Researcher: The target is a GAF domain-containing protein from an Actinomycetes bacterium.

Target sequence: MAGEQVERAAAALEQEQTVSGLLTTACRELVEAFDAGACVVSRVVGDLLVLLAEFSREERPAGLGHEYLISDYPLTAETIAVGEPRAVSLLDESPEPMEAALLRSFGFESLLMVCLPSGESCWGLVEIYANGKAFDEEQGAVAGEIAALTGRRLERIEAS

Starting binder: NKKLLERLLLAFRVFIDVYSGDEDFEDFVAWFQDYLLSEAKAEGFSDEEIEKFREKMEEIVKER

Predicted complex (target, then binder):
């Protein structure tokens, strides 16, 4: 199951020849793998998070509004600094208030964050949004693997 | 509030730098431009400020 998700994503990512196609495909593969609602990829530049790509199952206003300061979001900042997956859900007993407010504003219940490495420990941030479920450690590991594959393909595209 | 438009322009320049080598760049940029314009409108900037912001984004695209 987890190996099949990673292998399917790897095959799809390898077909991409542009950065835009690559990042959009990564988002789509993650949404498909977890039966999630949306996925975004953002560039990490100092304390600024810049939206690069998005895939959503349902039609939504453009973007999920991530042009903001990383330091305002403790769990997001920790994910970027440590490079380990982090999950938060409105279903949790005591969710981190800033990310919980973000979830409410977007109409989602759960968020999984992983770093997208490319030449750096956290070149970008991957955010996966869902309703009706919370993300577990296995999903964090699968998302991290797909993000790492995406980062390696990104480096090859940029080198060519 | 004026710092917000400056941050959005920085975000746009970062976006352009990431995608400047892509052949399908223009469609993806149009999507992001629409997104950033929506953010500026939601923050309550005037039509004049939004048009100036749009013009600055178009200048950035031409410079790449």
């Amino acid at each position: 199951m987890a190996g099949e998700q990673v292998e399917r994503a790897a095959a799809a990512l390898e077909q991409e020849q542009t950065v835009s196609g690559l990042l959009t495909t990564a988002c789509r593969e993650l949404v498909e793998a977890f039966d999630a609602g949306a996925c975004v990829v953002s560039r990490v530049v100092g304390d600024l998070l810049v939206l690069l790509a998005e895939f959503s199952r349902e039609e939504r206003p453009a973007g999920l509004g991530h042009e903001y300061l990383i330091s305002d979001y403790p769990l997001t900042a920790e994910t970027i600094a440590v490079g380990e997956p982090r999950a938060v859900s409105l279903l949790d007993e005591s969710p981190e208030p800033m990310e919980a407010a973000l979830l409410r504003s977007f109409g989602f219940e759960s968020l999984l964050m992983v770093c997208l490495p490319s030449g750096e420990s956290c070149w970008g941030l991957v955010e996966i949004y869902a309703n009706g479920k919370a993300f577990d450690e296995e999903q964090g590991a699968v998302a991290g693997e797909i993000a790492a594959l995406t980062g390696r393909r990104l480096e090859r595209i940029e080198a060519s | 509030n004026k710092k917000l438009l400056e941050r959005l322009l920085l975000a746009f320049r970062v976006f352009i730098d990431v995608y400047s080598g892509d052949e399908d760049f223009e469609d993806f940029v149009a999507w992001f431009q629409d997104y950033l314009l929506s953010e500026a409108k939601a923050e309550g900037f005037s039509d004049e400020e939004i048009e100036k912001f749009r013009e600055k984004m178009e200048e950035i695209v031409k410079e790449r």

Modeller: Every structure and binding change here is a computed prediction, not an observation.

Researcher: In the binder's first helix, L8 touches target E67 and L10 touches target L48. Would it bind better or worse after L8A and L10I?

Modeller: Neither, predicted binding is similar, so the starting design remains the incumbent. I10 still meets L48, while A8 loses E67, a contact that seems dispensable.

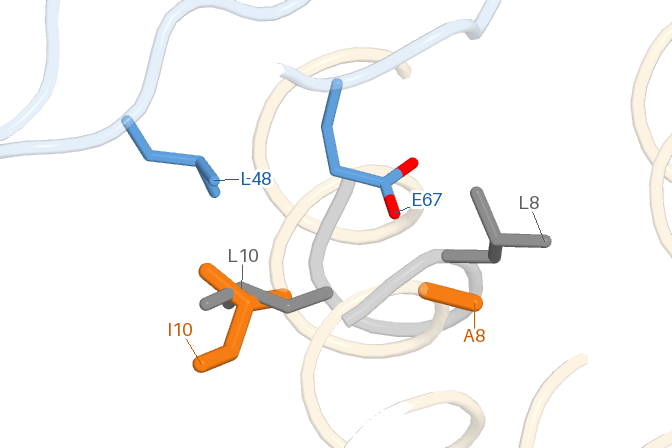
L8A and L10I near target L48 and E67, with old side chains gray, new ones orange and target residues blue. Only one of the repeated predictions is pictured each time, with dashes for its possible hydrogen bonds; some don't hold up in repeat predictions, and the text doesn't count them.

Researcher: Binder F15 rests against target L52. Loop residue D22 touches target T18 and V19, hydrogen-bonding to the V19 and S20 backbone and the S20 side chain. How does binding shift with F15P and D22T?

Modeller: Sharply downward, in the prediction. The variant finds no reliable placement. Proline may disrupt the helix, and threonine lacks aspartate's carboxylate, so either could be responsible.

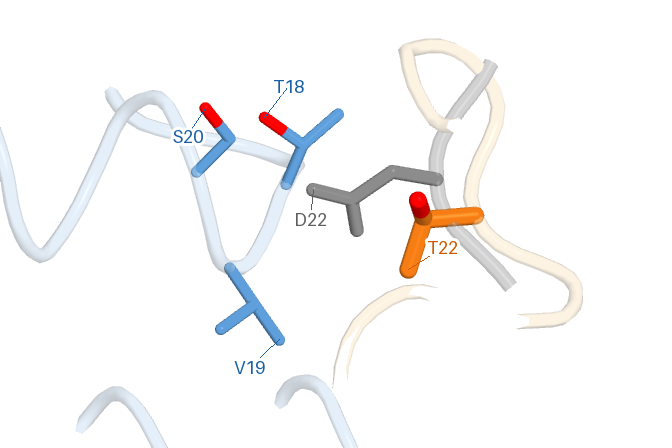
D22T beside target T18, V19 and S20.

Researcher: F28, in the binder's second helix, lies against target S20. What's the verdict on F28I?

Modeller: Favourable: predicted binding improves, making this the incumbent. I28 keeps the S20 contact. Binder R7 gains target L48, while binder L8 loses target E67 and binder D24 its hydrogen bond to S20. A smaller side chain may fit more easily, though the contacts don't explain the gain.

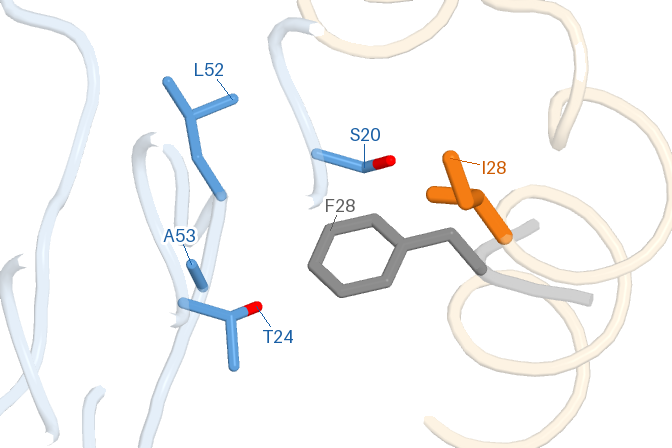
F28I with target S20, T24, L52 and A53.

Researcher: Binder Y19 touches target V19, S20 and L52, hydrogen-bonding to the L52 backbone. Loop residue E23 touches target T18. Better or worse after Y19W and E23Y?

Modeller: Much worse, the model predicts. W19 keeps S20 and the hydrogen bond but stops nestling against V19 and L52, and Y23 finds no lasting partner. The binder's second helix also loses target L51. Tryptophan may fit poorly, but the swaps aren't separated.

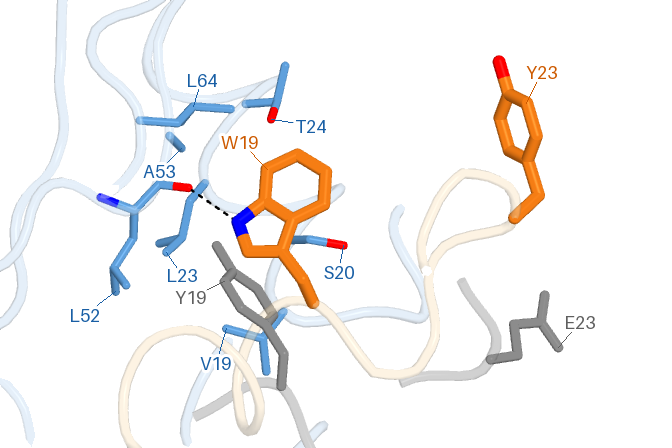
Y19W and E23Y with target V19, S20, L23, T24, L52, A53 and L64.

Researcher: Binder D22 bonds to target V19 and S20, and second-helix F32 leans on target L51. Does binding shift with D22Q and F32L?

Modeller: Predicted binding falls steeply. Q22 holds V19 but loses the S20 hydrogen bonds. L32 only grazes target L64 and G65, and the helix leaves L51. I suspect the longer, neutral glutamine, though L32 may contribute.

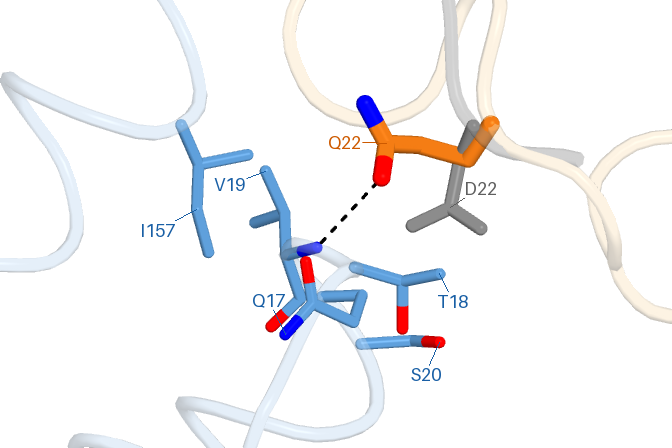
D22Q with target Q17, T18, V19, S20 and I157.

Researcher: D24, in the binder's loop, only brushes target T18 and S20. Your verdict on D24G?

Modeller: Neutral. Predicted binding is about the same, and the incumbent stays. G24 has no lasting target contact, suggesting this aspartate contributes little.

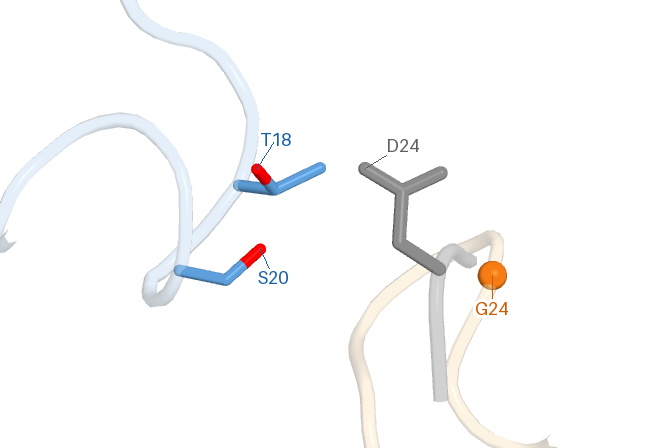
D24G near target T18 and S20.

Researcher: Binder Y35, in the second helix, touches target L51 and hydrogen-bonds to the target's G65 backbone, while D22 holds target V19 and S20. Better or worse after D22K and Y35W?

Modeller: Far worse in the model, with no dependable bound arrangement. Lysine can't accept hydrogen bonds as aspartate does, and tryptophan is bulkier and lacks tyrosine's hydroxyl. Either might explain it.

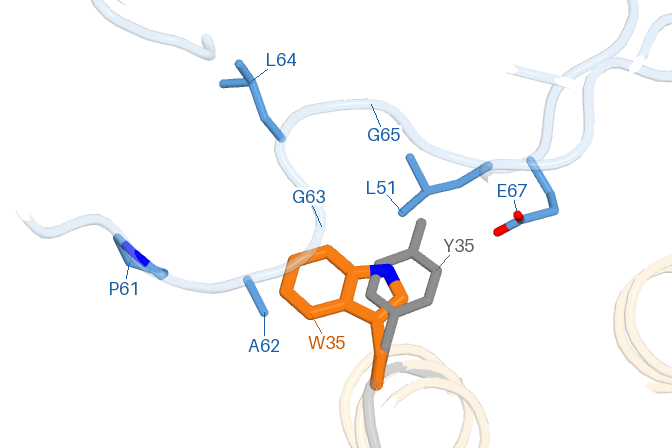
Y35W laid onto the earlier design's pose, with target L51, P61, A62, G63, L64, G65 and E67.

Researcher: Binder K3, early in the first helix, has no persistent target contact. How does binding shift, if at all, with K3E?

Modeller: It isn't expected to shift, so the incumbent stands. E3 also stays clear of the target, presumably why reversing the charge matters little.

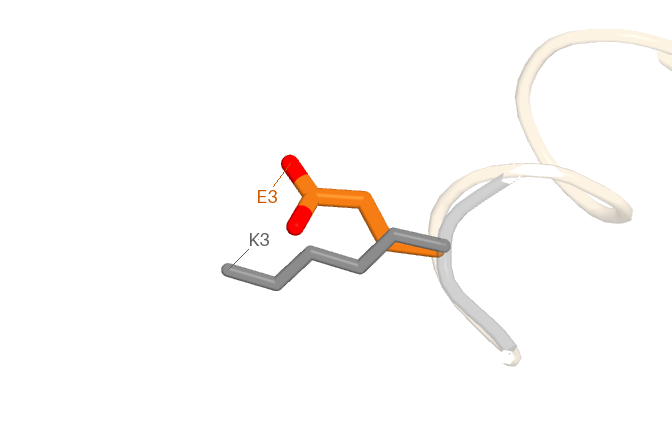
K3E, with no target residue close enough to draw.

Researcher: Binder R7, in the first helix, lies along target L48 and L69, and second-helix L36 skims target E67. What's the verdict on R7F and L36F?

Modeller: Unfavourable, with weaker predicted binding. F7 keeps both leucines and F36 settles against E67, but binder F15, I28 and W31 lose target L52, S20 and L51, respectively. The added rings may nudge the binder out of position.

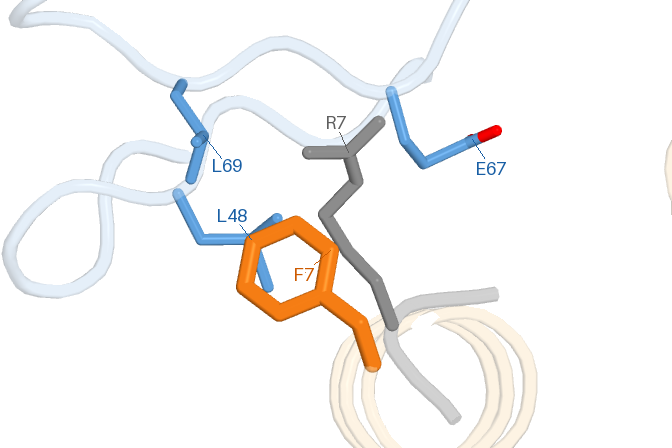
R7F with target L48, E67 and L69.

Researcher: With binder R7 against target L48 and L69, and F15 against target L52, is binding better or worse after R7K and F15L?

Modeller: Worse, by the prediction. K7 only brushes L69, and L15 moves to target V50. Binder F32 picks up L52, but binder Y35 loses its hydrogen bond to target G65. Leucine may lack the ring's reach, though neither swap is isolated.

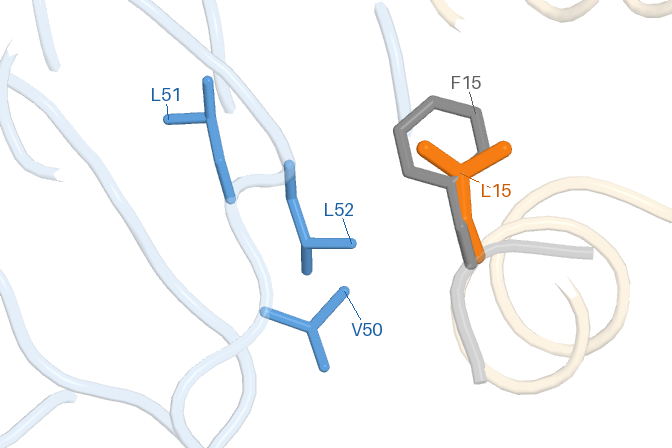
F15L with target V50, L51 and L52.

Researcher: Binder W31 and F32, in the second helix, both rest on target L51. How does binding shift with W31E and F32G?

Modeller: Upward, as modelled, and this variant becomes the incumbent. E31 forms a salt bridge with target R60 and touches target L64, which G32 just grazes. Binder F15 gains target L64 and G65, and binder L8 regains target E67, although Y35 loses L51 and its G65 hydrogen bond. Removing bulk may let the target's loop settle closer while the charges pair, but the swaps share the credit.

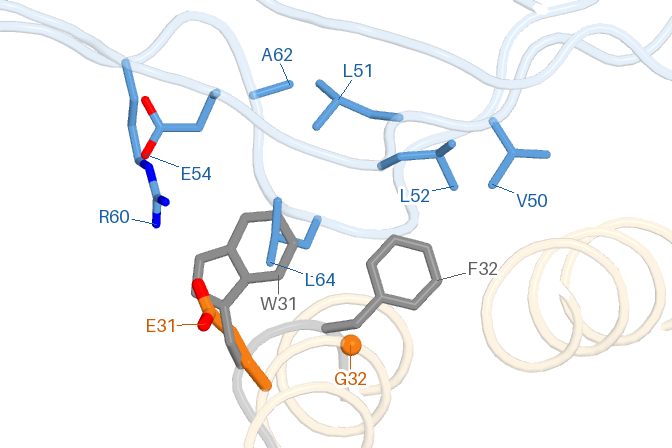
W31E and F32G with target V50, L51, L52, E54, R60, A62 and L64.

Researcher: Binder E31 now pairs with target R60 and touches L64. The verdict on E31D?

Modeller: Unfavourable: computed binding weakens. D31 loses the salt bridge and scarcely reaches L64, and binder E39 loses a hydrogen bond to target H66. The charge is identical but the side chain is one carbon shorter, so reach probably matters.

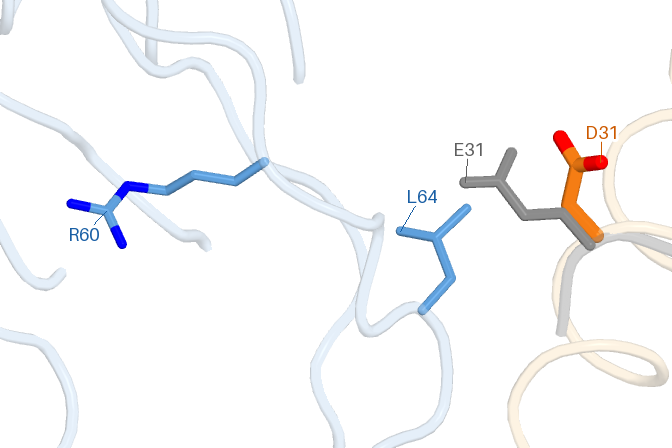
E31D with target R60 and L64.

Researcher: Binder Y19 still sits among target V19, S20 and L52, bonded to the L52 backbone. Better or worse after Y19N?

Modeller: Much worse, the prediction says. N19 makes only glancing contact with S20 and L52, and the hydrogen bond disappears. Binder F15 also loses L52, and D22 its bond to target V19. Tyrosine apparently both fills this site and places a hydroxyl at the right distance.

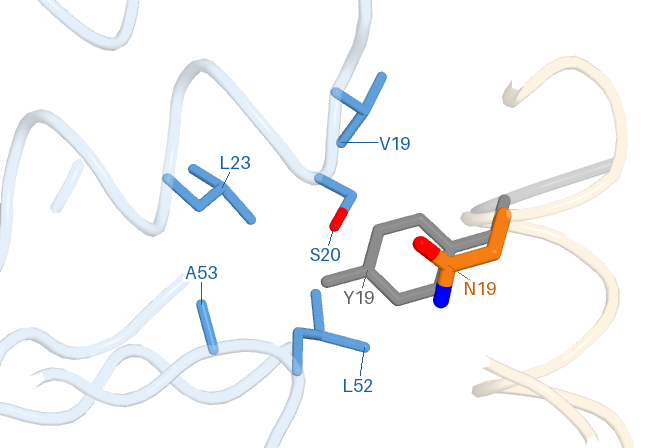
Y19N with target V19, S20, L23, L52 and A53.

Researcher: In the incumbent, binder R7 touches target L48 and L69 and forms a salt bridge with target E67. Does binding shift with R7I?

Modeller: Not appreciably in the model, so R7 stays. I7 loses the bridge and only skims L48 and E67. Evidently a salt bridge needn't add much, perhaps because water competes at the interface's edge.

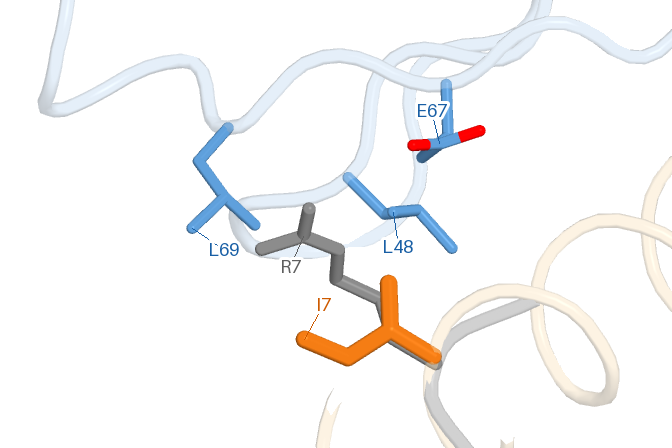
R7I with target L48, E67 and L69.

Researcher: Binder V18, in the first helix, tucks against target R43, L52 and W123. What's the verdict on V18L?

Modeller: Unfavourable, with weaker binding expected. L18 keeps L52 and W123 but trades R43 for target V19. Binder F15 and Y35 lose target G65, and binder E31 approaches the similarly charged target E54. The extra length probably displaces the binder.

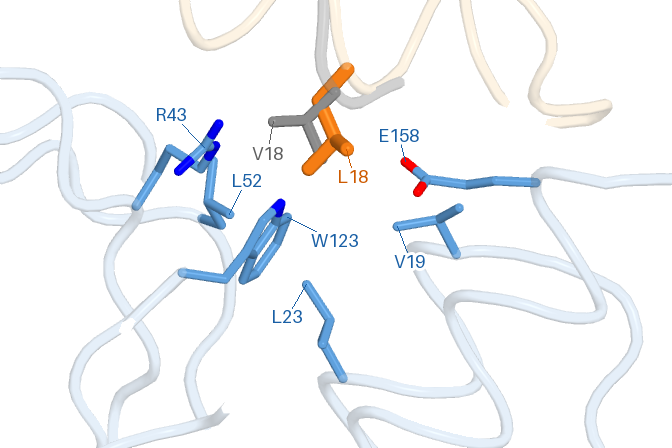
V18L with target V19, L23, R43, L52, W123 and E158.

Researcher: Binder R7 pairs with target E67, and D22 hydrogen-bonds to target V19 and S20. Better or worse after R7A and D22N?

Modeller: Predicted to be far worse, with no trustworthy docked position. Since R7I is tolerated, suspicion falls on D22N, which keeps roughly the shape but removes the charge. Alanine's contribution can't be excluded.

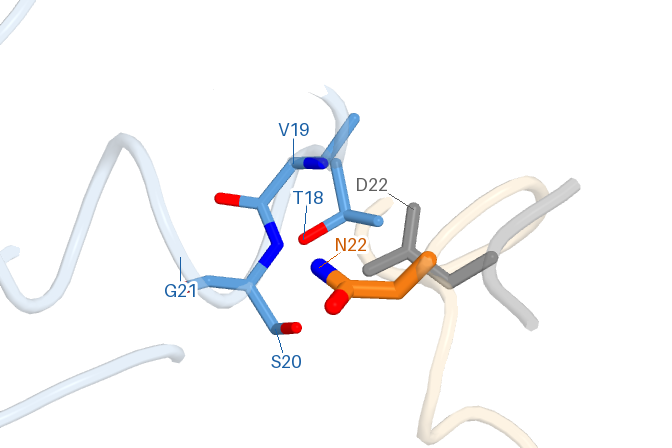
D22N laid onto the earlier design's pose, with target T18, V19, S20 and G21.

Researcher: Binder E23, in the loop, now makes only faint contact with target T18. How does binding shift with E23P?

Modeller: It shifts upward in the prediction, giving a new incumbent. P23 sits against T18. Binder D22 loses its close fit against T18 and target V19 but keeps its hydrogen bonds. Proline may stiffen the loop in a suitable shape.

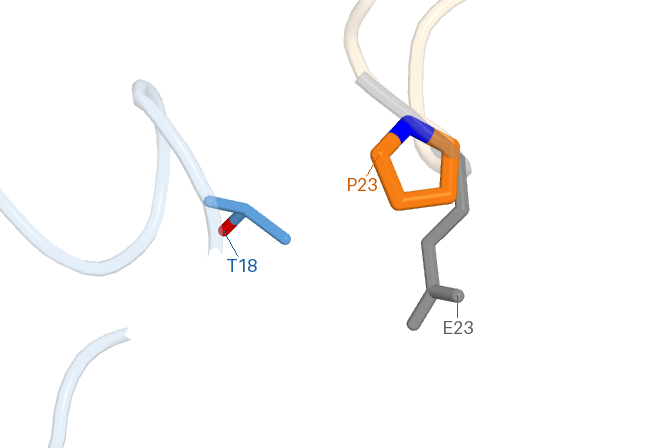
E23P beside target T18.

Researcher: Which design is best overall, and what does this target want?

Modeller: The one carrying F28I, W31E, F32G and E23P. It is predicted to bind far better than the start, with a confidently modelled interface.

Final binder: NKKLLERLLLAFRVFIDVYSGDPDFEDIVAEGQDYLLSEAKAEGFSDEEIEKFREKMEEIVKER

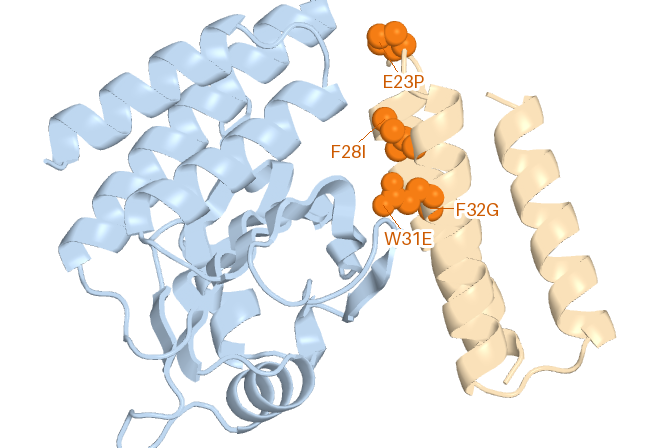
The whole final complex, target pale blue and binder pale orange, with side chains that differ from the start as orange spheres.

Modeller: The predictions favour a largely nonpolar first helix over the target's strands: binder L10, A11 and V14 covering target L48, V50 and V45, F15 against L52, and a compact V18 beside R43 and W123. They favour tyrosine at binder 19, bonded to the target's L52 backbone, and aspartate at 22, bonded to target V19 and S20. Every variant replacing D22 fares far worse, though each carries another swap.

Proline suits binder 23, and isoleucine suits 28. Along the target's R60 to H66 stretch, the predictions favour glutamate at binder 31, together with glycine at 32, while the retained Y35 hydrogen-bonds to H66. Binder positions 3, 7, 8 and 24 tolerate at least some change. The predictions argue against lengthening V18, shortening E31 or shrinking Y19, and less conclusively against replacing F15 or adding aromatic bulk at 7 and 36.